# Mutations in a minibinder against a DUF1795 domain-containing protein

The starting design was a helical minibinder of 66 residues that laid its first helix across the target, a DUF1795 domain-containing protein from a Planctomycetota bacterium. All structures and binding outcomes here are computed predictions, not measurements.

Target sequence: MRYALLLLCFCSCTYALSKPIDLPKMGLRLCPPSGWVWEKFPTKHVFKPKDWTKEPRPTITVQAIPTEMELDSFMAADFRENIVKYEGFAPKSREQFMPGDDYDWGFNSWTYIRPDGLKMFVYRRYYELPEYVTTVTIEATEKDWARNHSLFEDFLNSIVVLVPKNKE

Starting binder sequence: DEEKRKIIRRALNIIRNDIHLIMVKEIKANGYSEEGKKALKRFEDEFGDDGPLRKFLFNFLEKALE

A model of the two together, with the target as the first chain:
């Protein structure tokens, strides 16, 4: 029994998170999945698995979007754009009020159908920060989302806001 | 047909989004009441993915456009 438990732990370690990284221009600290490649662009950071055998690979995108919009209006505008942007757009979970907070963040999730017919699952979290909104978007095939749900949940739980909206 | 179903889905998604925003702004204007938060959650349960209100409206509109 002890060796079976050790084997299970060993088999699951490939989805462990990496060390924390600071993304000061995004206002966040987070732990990307271990073994994922970090691609830096002028306005966003993209993380993708290195050794994924099937396309499309899951992706995590962190992006800061300058805006004067309140979070509620920003999320609604983004949702309205997604309705038109995505074929077969089907909204899933949505939340904007967090317990005990002034609701400084929220999320939307949806599915859509790629041109090749694959069904995708998207989860987007929105952080209201001074003078911008930072989005964290996880996108995967619906099958890969289901298979890797705990890894993505652990990743999302690793996020720390470096610059709180309501610091007084 | 499939084109009609796409139009209905888009309309319902727009309606869901607009009502959600109105309710959130009302909640904020009333000091983030727990009653308002519960009402918003109930709306999202009824009108969200596979929600009974969404299903009812979809079927009603599909029949109306036959």
């Amino acid at each position: 029994m002890r060796y079976a438990l050790l084997l299970l732990c060993f088999c699951s370690c490939t989805y462990a998170l990496s060390k924390p990284i600071d993304l000061p221009k995004m206002g966040l600290r987070l732990c990307p999945p271990s073994g994922w490649v970090w691609e830096k662009f002028p306005t966003k950071h993209v993380f993708k698995p290195k050794d994924w055998t099937k396309e499309p690979r899951p992706t995590i995108t962190v992006q800061a979007i300058p805006t004067e919009m309140e979070l509620d209006s920003f999320m609604a505008a983004d949702f309205r754009e997604n309705i038109v942007k995505y074929e077969g757009f089907a909204p899933k979970s949505r939340e904007q009020f967090m317990p005990g907070d002034d609701y400084d963040w929220g999320f939307n999730s949806w599915t859509y159908i790629r041109p090749d017919g694959l069904k995708m699952f998207v989860y987007r979290r929105y952080y209201e920060l001074p003078e911008y909104v930072t989005t964290v978007t996880i996108e995967a095939t619906e099958k890969d989302w289901a298979r890797n749900h705990s890894l993505f949940e652990d990743f999302l739980n690793s996020i720390v806001v470096l610059v709180p909206k309501n610091k007084e | 047909d499939e084109e009609k179903r796409k139009i209905i889905r888009r309309a319902l998604n727009i309606i869901r989004n607009d009502i959600h925003l109105i309710m959130v702004k009302e909640i904020k204007a009333n000091g983030y009441s727990e009653e308002g938060k519960k009402a918003l959650k109930r709306f999202e349960d009824e009108f969200g993915d596979d929600g009974p209100l969404r299903k009812f409206l979809f079927n009603f509109l599909e029949k109306a456009l036959e």

Near the start of helix 1, binder Lys6 paired with target Glu87, and binder Asn13 rested on a nonpolar patch. Midway along, binder Asn17 reached between the target's helix and Arg94 on a neighboring strand. At the far end, binder Lys25 and Lys28 formed salt bridges with target Glu70 and Asp72.

## 1. N13R

Binder Asn13 lay against target Ile83, Phe89 and Pro91. With arginine in its place, the variant ranked far worse. No reliable bound arrangement emerged, possibly because this nonpolar patch could not accommodate a long, charged side chain.

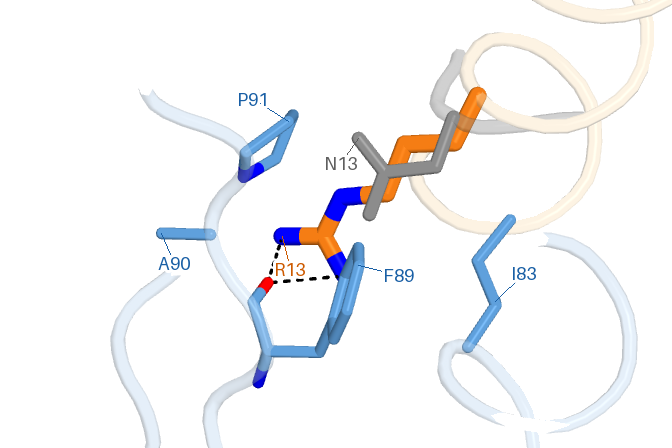
N13R, with the old side chain in gray, the new one in orange, and target Ile83, Phe89, Ala90 and Pro91 in blue. Throughout, dashed lines are the polar contacts of just the one model drawn; the discussion ignores those that don't recur across predictions.

## 2. I27V

Ile27, late in binder helix 1, had no consistent target contact. Shortening it to valine was predicted to be neutral, and isoleucine stayed. Valine also found no partner, and the loss of a salt bridge between binder Lys28 and target Asp72 had no evident cost.

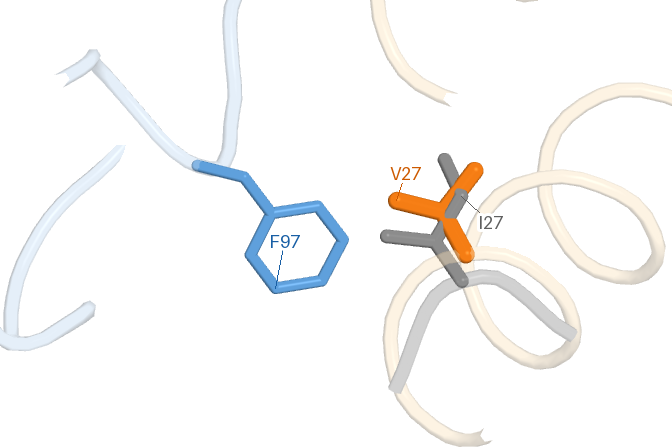
I27V, shown with target Phe97.

## 3. L21I

Binder Leu21 rested on Asp72 and Ala76 of the target's helix. Its isomer isoleucine ranked worse. Ile21 kept target Ala76 but traded Asp72 for Ser73, suggesting that branching nearer the backbone fitted this surface less well.

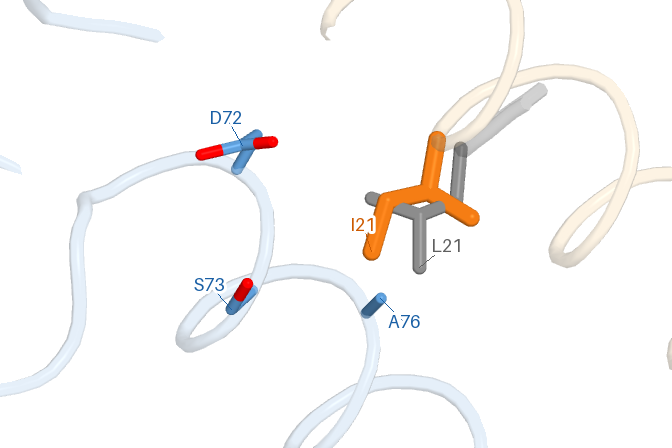
L21I beside target Asp72, Ser73 and Ala76.

## 4. L21F

The same leucine, over target Asp72 and Ala76, next became phenylalanine. The mutation was predicted to be deleterious. The binder shifted, with Phe21 meeting target Phe79 and the strand from Pro91 to Arg94, while binder Asn17, Val24 and Lys25 lost contacts with the target's helix. The ring was probably too large for the original site.

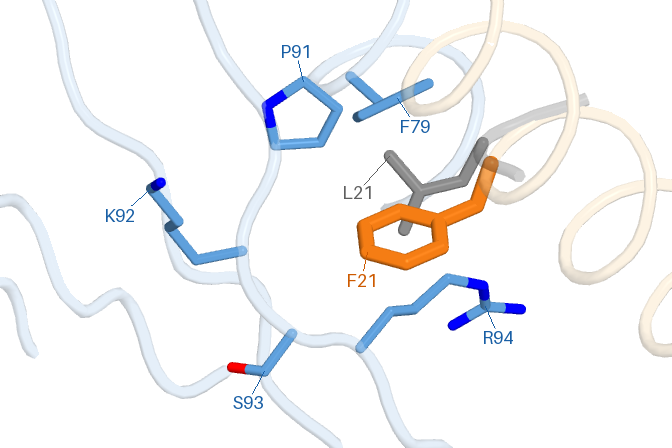
L21F with target Phe79 and Pro91 through Arg94, the old binder superimposed on the new pose.

## 5. L21N

Asparagine, polar and somewhat smaller, replaced binder Leu21 at its contact with target Asp72 and Ala76. This variant ranked worse, and Asn21 touched only Ala76. Together, the replacements suggested that the site favored both the shape and the nonpolar character of leucine.

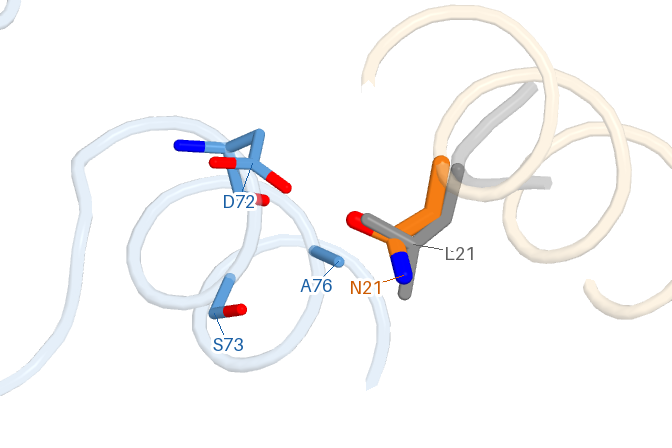
L21N near target Asp72, Ser73 and Ala76.

## 6. N17F

Binder Asn17 sat against target Ala76 and Phe79 and hydrogen-bonded to the Ala76 backbone and to Arg94. Phenylalanine here was predicted to be strongly deleterious. The complex could not be modelled with confidence. The ring cannot supply the amide's hydrogen bonds and may also have crowded the site.

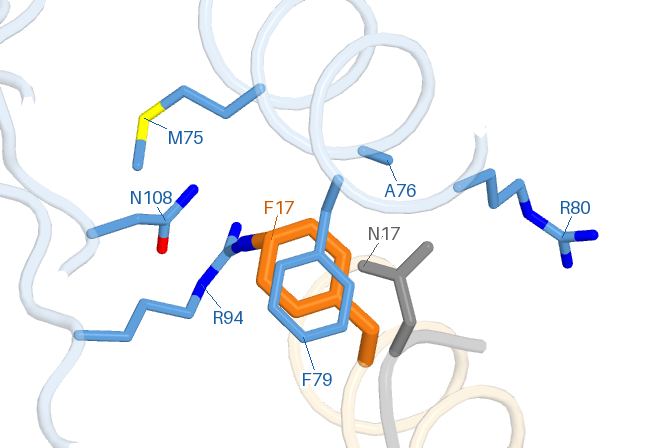
N17F among target residues including Ala76, Phe79, Arg80 and Arg94.

## 7. N17G + L40F + R54Y

Binder Asn17 linked the target's helix and strand, whereas Leu40 in helix 2 and Arg54 in helix 3 had no regular target partners. The combination ranked far worse, and the binder's placement became uncertain. Losing the Asn17 side chain was a plausible cause, although no mutation was tested separately.

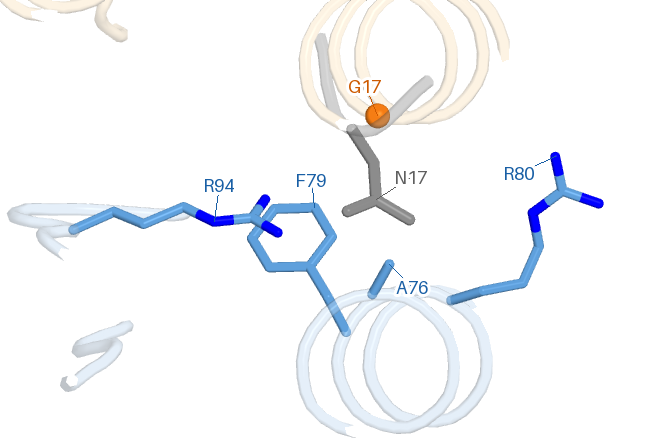
N17G with target Ala76, Phe79, Arg80 and Arg94, the variant superimposed on the earlier design's pose.

## 8. Y32R

Tyr32, in the loop after binder helix 1, leaned on target Phe97. The arginine variant ranked better and became the working design. Arg32 still touched Phe97 and added a salt bridge to target Asp104. Its long side chain apparently preserved the packing while bringing a positive charge to an acidic loop.

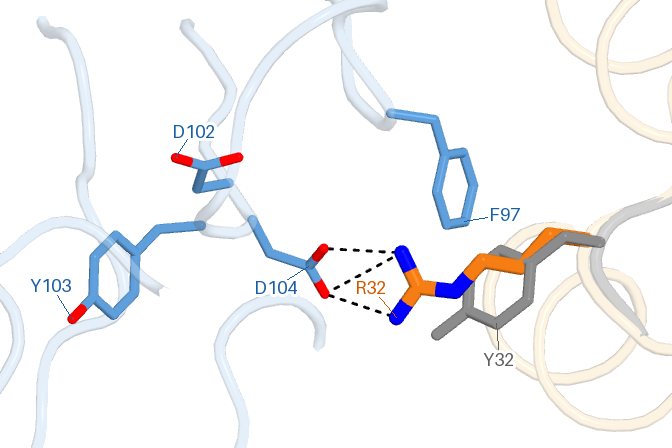
Y32R with target Phe97, Asp102, Tyr103 and Asp104.

## 9. K37P

In the working design, Lys37 of helix 2 touched target Phe97. Proline ranked far worse. Pro37 made no lasting target contact, but the likelier problem was the binder's own structure, since proline lacks the backbone NH used in helical hydrogen bonds.

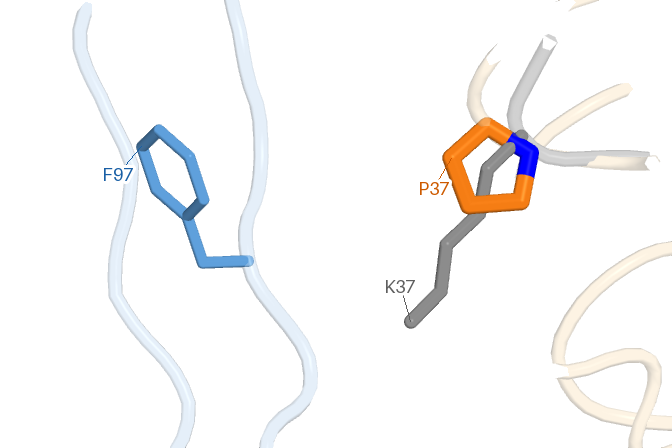
K37P, shown with target Phe97.

## 10. K28R

Binder Lys28 paired with target Glu70 and Asp72 and lay against Phe97. The exchange for arginine was predicted to be deleterious. Arg28 kept both salt bridges and added others to target Asp104 and Glu128, but it left Phe97, and binder Arg16 came away from target Pro91. The lost packing may have outweighed the added charge pairs.

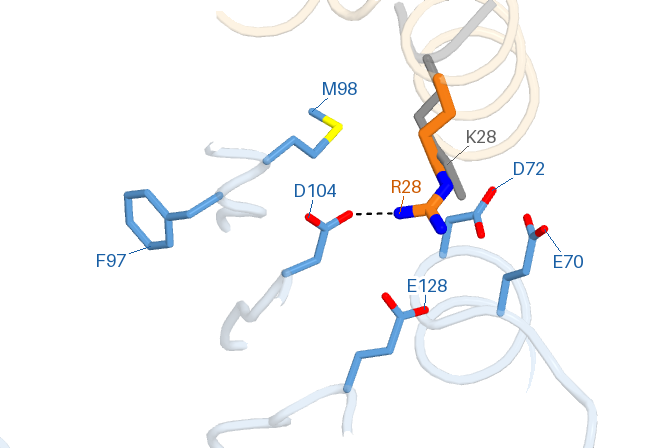
K28R with target residues including Glu70, Asp72, Phe97, Asp104 and Glu128.

## 11. R10M + L21G + K41R

Binder Arg10 touched target Ile83, binder Leu21 covered target Asp72 and Ala76, and Lys41 in helix 2 had no stable partner. Changing all three was predicted to be strongly deleterious. Met10 stayed on Ile83, Gly21 only grazed Asp72, and Arg41 brushed target Glu95. Binder Lys37 gained a hydrogen bond to the target's Met98 backbone. Loss of leucine's packing would fit the earlier results at position 21, but its share was not isolated.

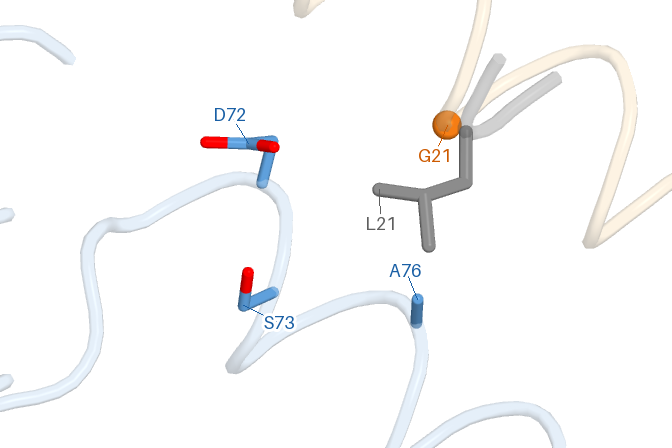
L21G with target Asp72, Ser73 and Ala76.

## 12. K28N

Asparagine replaced binder Lys28, the partner of target Glu70, Asp72 and Phe97. The result ranked far worse than the working design. The binder adopted a different pose, with Asn28 hydrogen-bonded to the backbone of target Phe89. A short, neutral side chain probably could not hold this end of the helix in place.

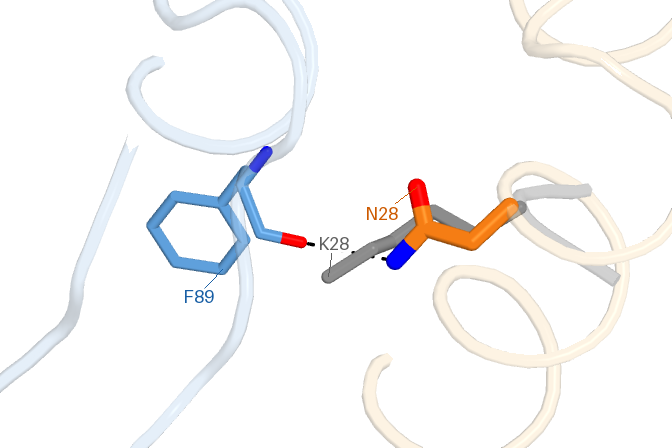
K28N with target Phe89, the old binder superimposed on the new pose.

## 13. R16Y + H20Y + E44Q

Binder Arg16 touched target Pro91 and hydrogen-bonded to the Lys92 backbone, while binder His20 and Glu44 (helix 2) both lay against target Arg94. The set was predicted to be beneficial, and all three mutations entered the working design.

Tyr16 packed against target Phe79 and Arg94, and Tyr20 rested on Arg94 and hydrogen-bonded to its backbone. Gln44 met target Glu95 and bonded to the Gln96 backbone. Binder Lys28 exchanged its salt bridges for a hydrogen bond to target Gln96, while binder Lys25 gained contacts with target Glu70 and Asp72. Aromatic packing and backbone bonding along the strand may explain the gain, which could not be assigned to any one mutation.

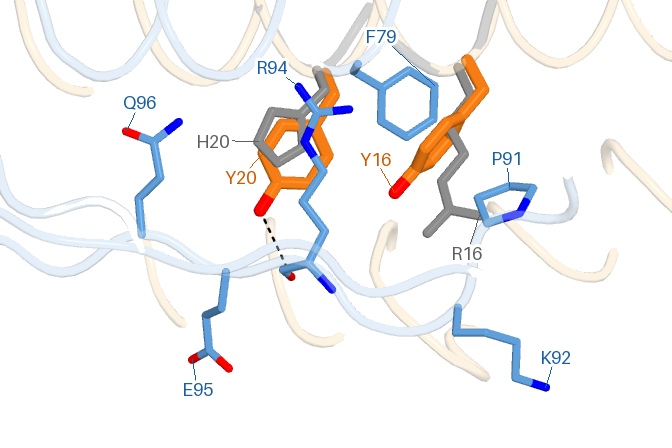
R16Y + H20Y with target Phe79, Pro91, Lys92, Arg94, Glu95 and Gln96.

## 14. K37I

Binder Lys37 now touched target Met98 and hydrogen-bonded to the Pro99 backbone. Isoleucine ranked better and was carried forward. Ile37 had no persistent target contact, so its own interactions did not explain the result. Elsewhere, binder Asn13 bonded to the target's Phe89 backbone, Tyr16 replaced Asn13 on target Pro91, and Tyr20 reached target Gln96, while Lys25 left target Asp72. The benefit may therefore have been indirect.

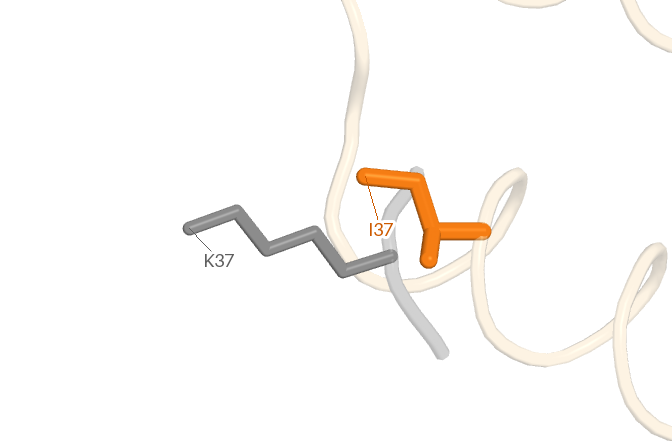
K37I with the old binder superimposed on the new pose and no target residue near enough to draw.

## 15. Y20F

Binder Tyr20 lay on target Arg94 and Gln96 and bonded to the Arg94 backbone. Removing its hydroxyl left the ranking about the same, and tyrosine was retained. Phe20 kept only the packing against Arg94, amid small rearrangements nearby, so the hydrogen bond appeared dispensable.

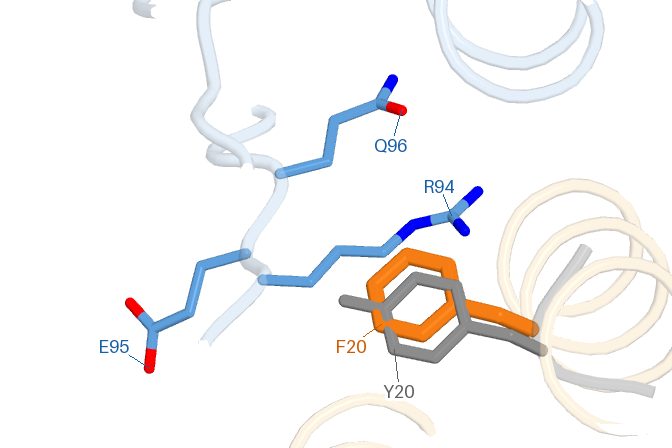
Y20F beside target Arg94, Glu95 and Gln96.

## 16. R10M

Binder Arg10, which rested on target Ile83, was changed to methionine, this time alone. The mutation was predicted to be neutral and was not adopted. Met10 maintained the contact, and binder Asp49 gained one with target Ala90. The charge seemed unnecessary, which pointed to the other mutations in variant 11, although the background differed.

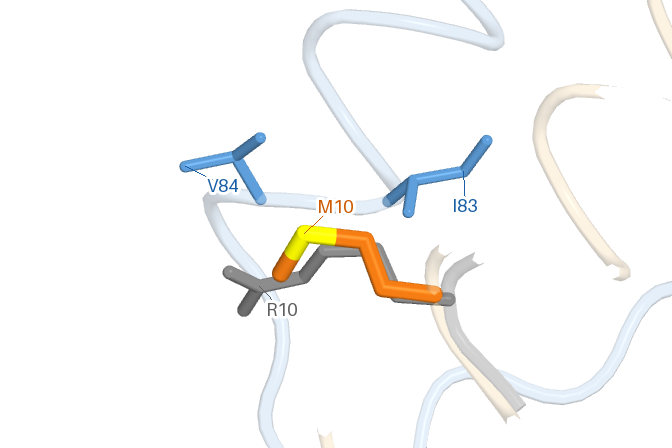
R10M with target Ile83 and Val84.

## 17. R10S

Serine replaced the much longer binder Arg10 opposite target Ile83. The variant ranked about level with the working design, which kept arginine. Ser10 scarcely reached Ile83, suggesting that this packing contributed little. Binder Asn13 and Tyr20 lost their hydrogen bonds to the target's backbone, also without evident penalty.

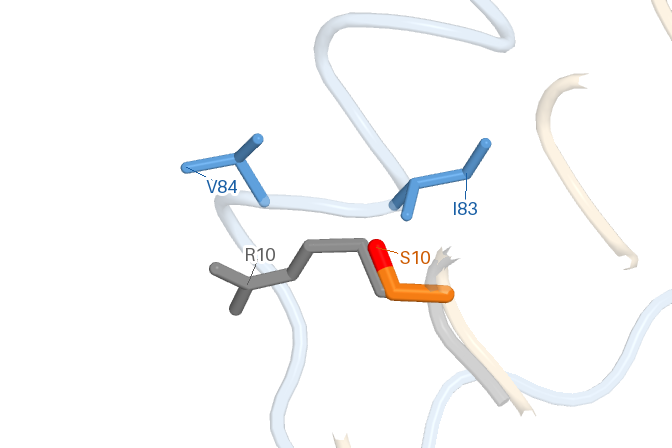
R10S with target Ile83 and Val84.

## The final design and the target's preferences

The best design carried R16Y + H20Y + Y32R + K37I + E44Q. It ranked far better than the start, and its interface was predicted with confidence.

Final binder sequence: DEEKRKIIRRALNIIYNDIYLIMVKEIKANGRSEEGIKALKRFQDEFGDDGPLRKFLFNFLEKALE

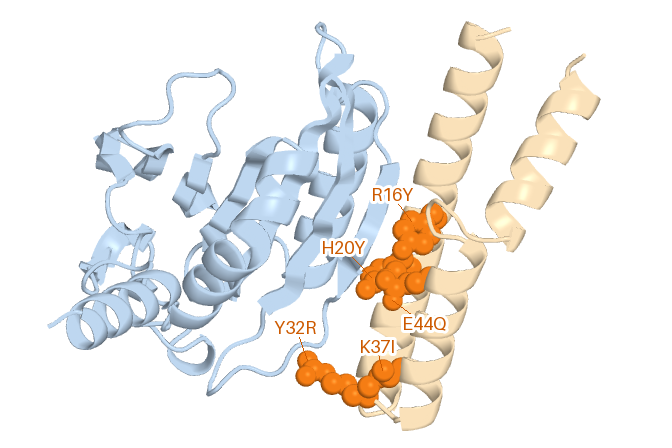
The final complex, with the target in pale blue, the binder in pale orange and the side chains that differ from the start as orange spheres.

The predictions favored an interface carried by binder helix 1. They preferred a compact asparagine at position 13, against target Ile83 and Phe89, another at 17 to hydrogen-bond with target Ala76 and Arg94, and leucine at 21 over target Asp72 and Ala76. Lysine at 28 suited the junction of target Asp72 and Phe97. Aromatic rings at 16 and 20 with glutamine at 44 were favored as a group along the target's strand, with either tyrosine or phenylalanine serving at 20.

At the edges, the predictions favored arginine at binder position 32 and isoleucine at 37, although neither held a steady contact in the final model. Position 10 tolerated methionine or serine, and 27 tolerated valine. The predictions argued against bulky residues at 13 and 17, reshaped or polar side chains at 21, arginine or asparagine at 28, and proline at 37 in helix 2.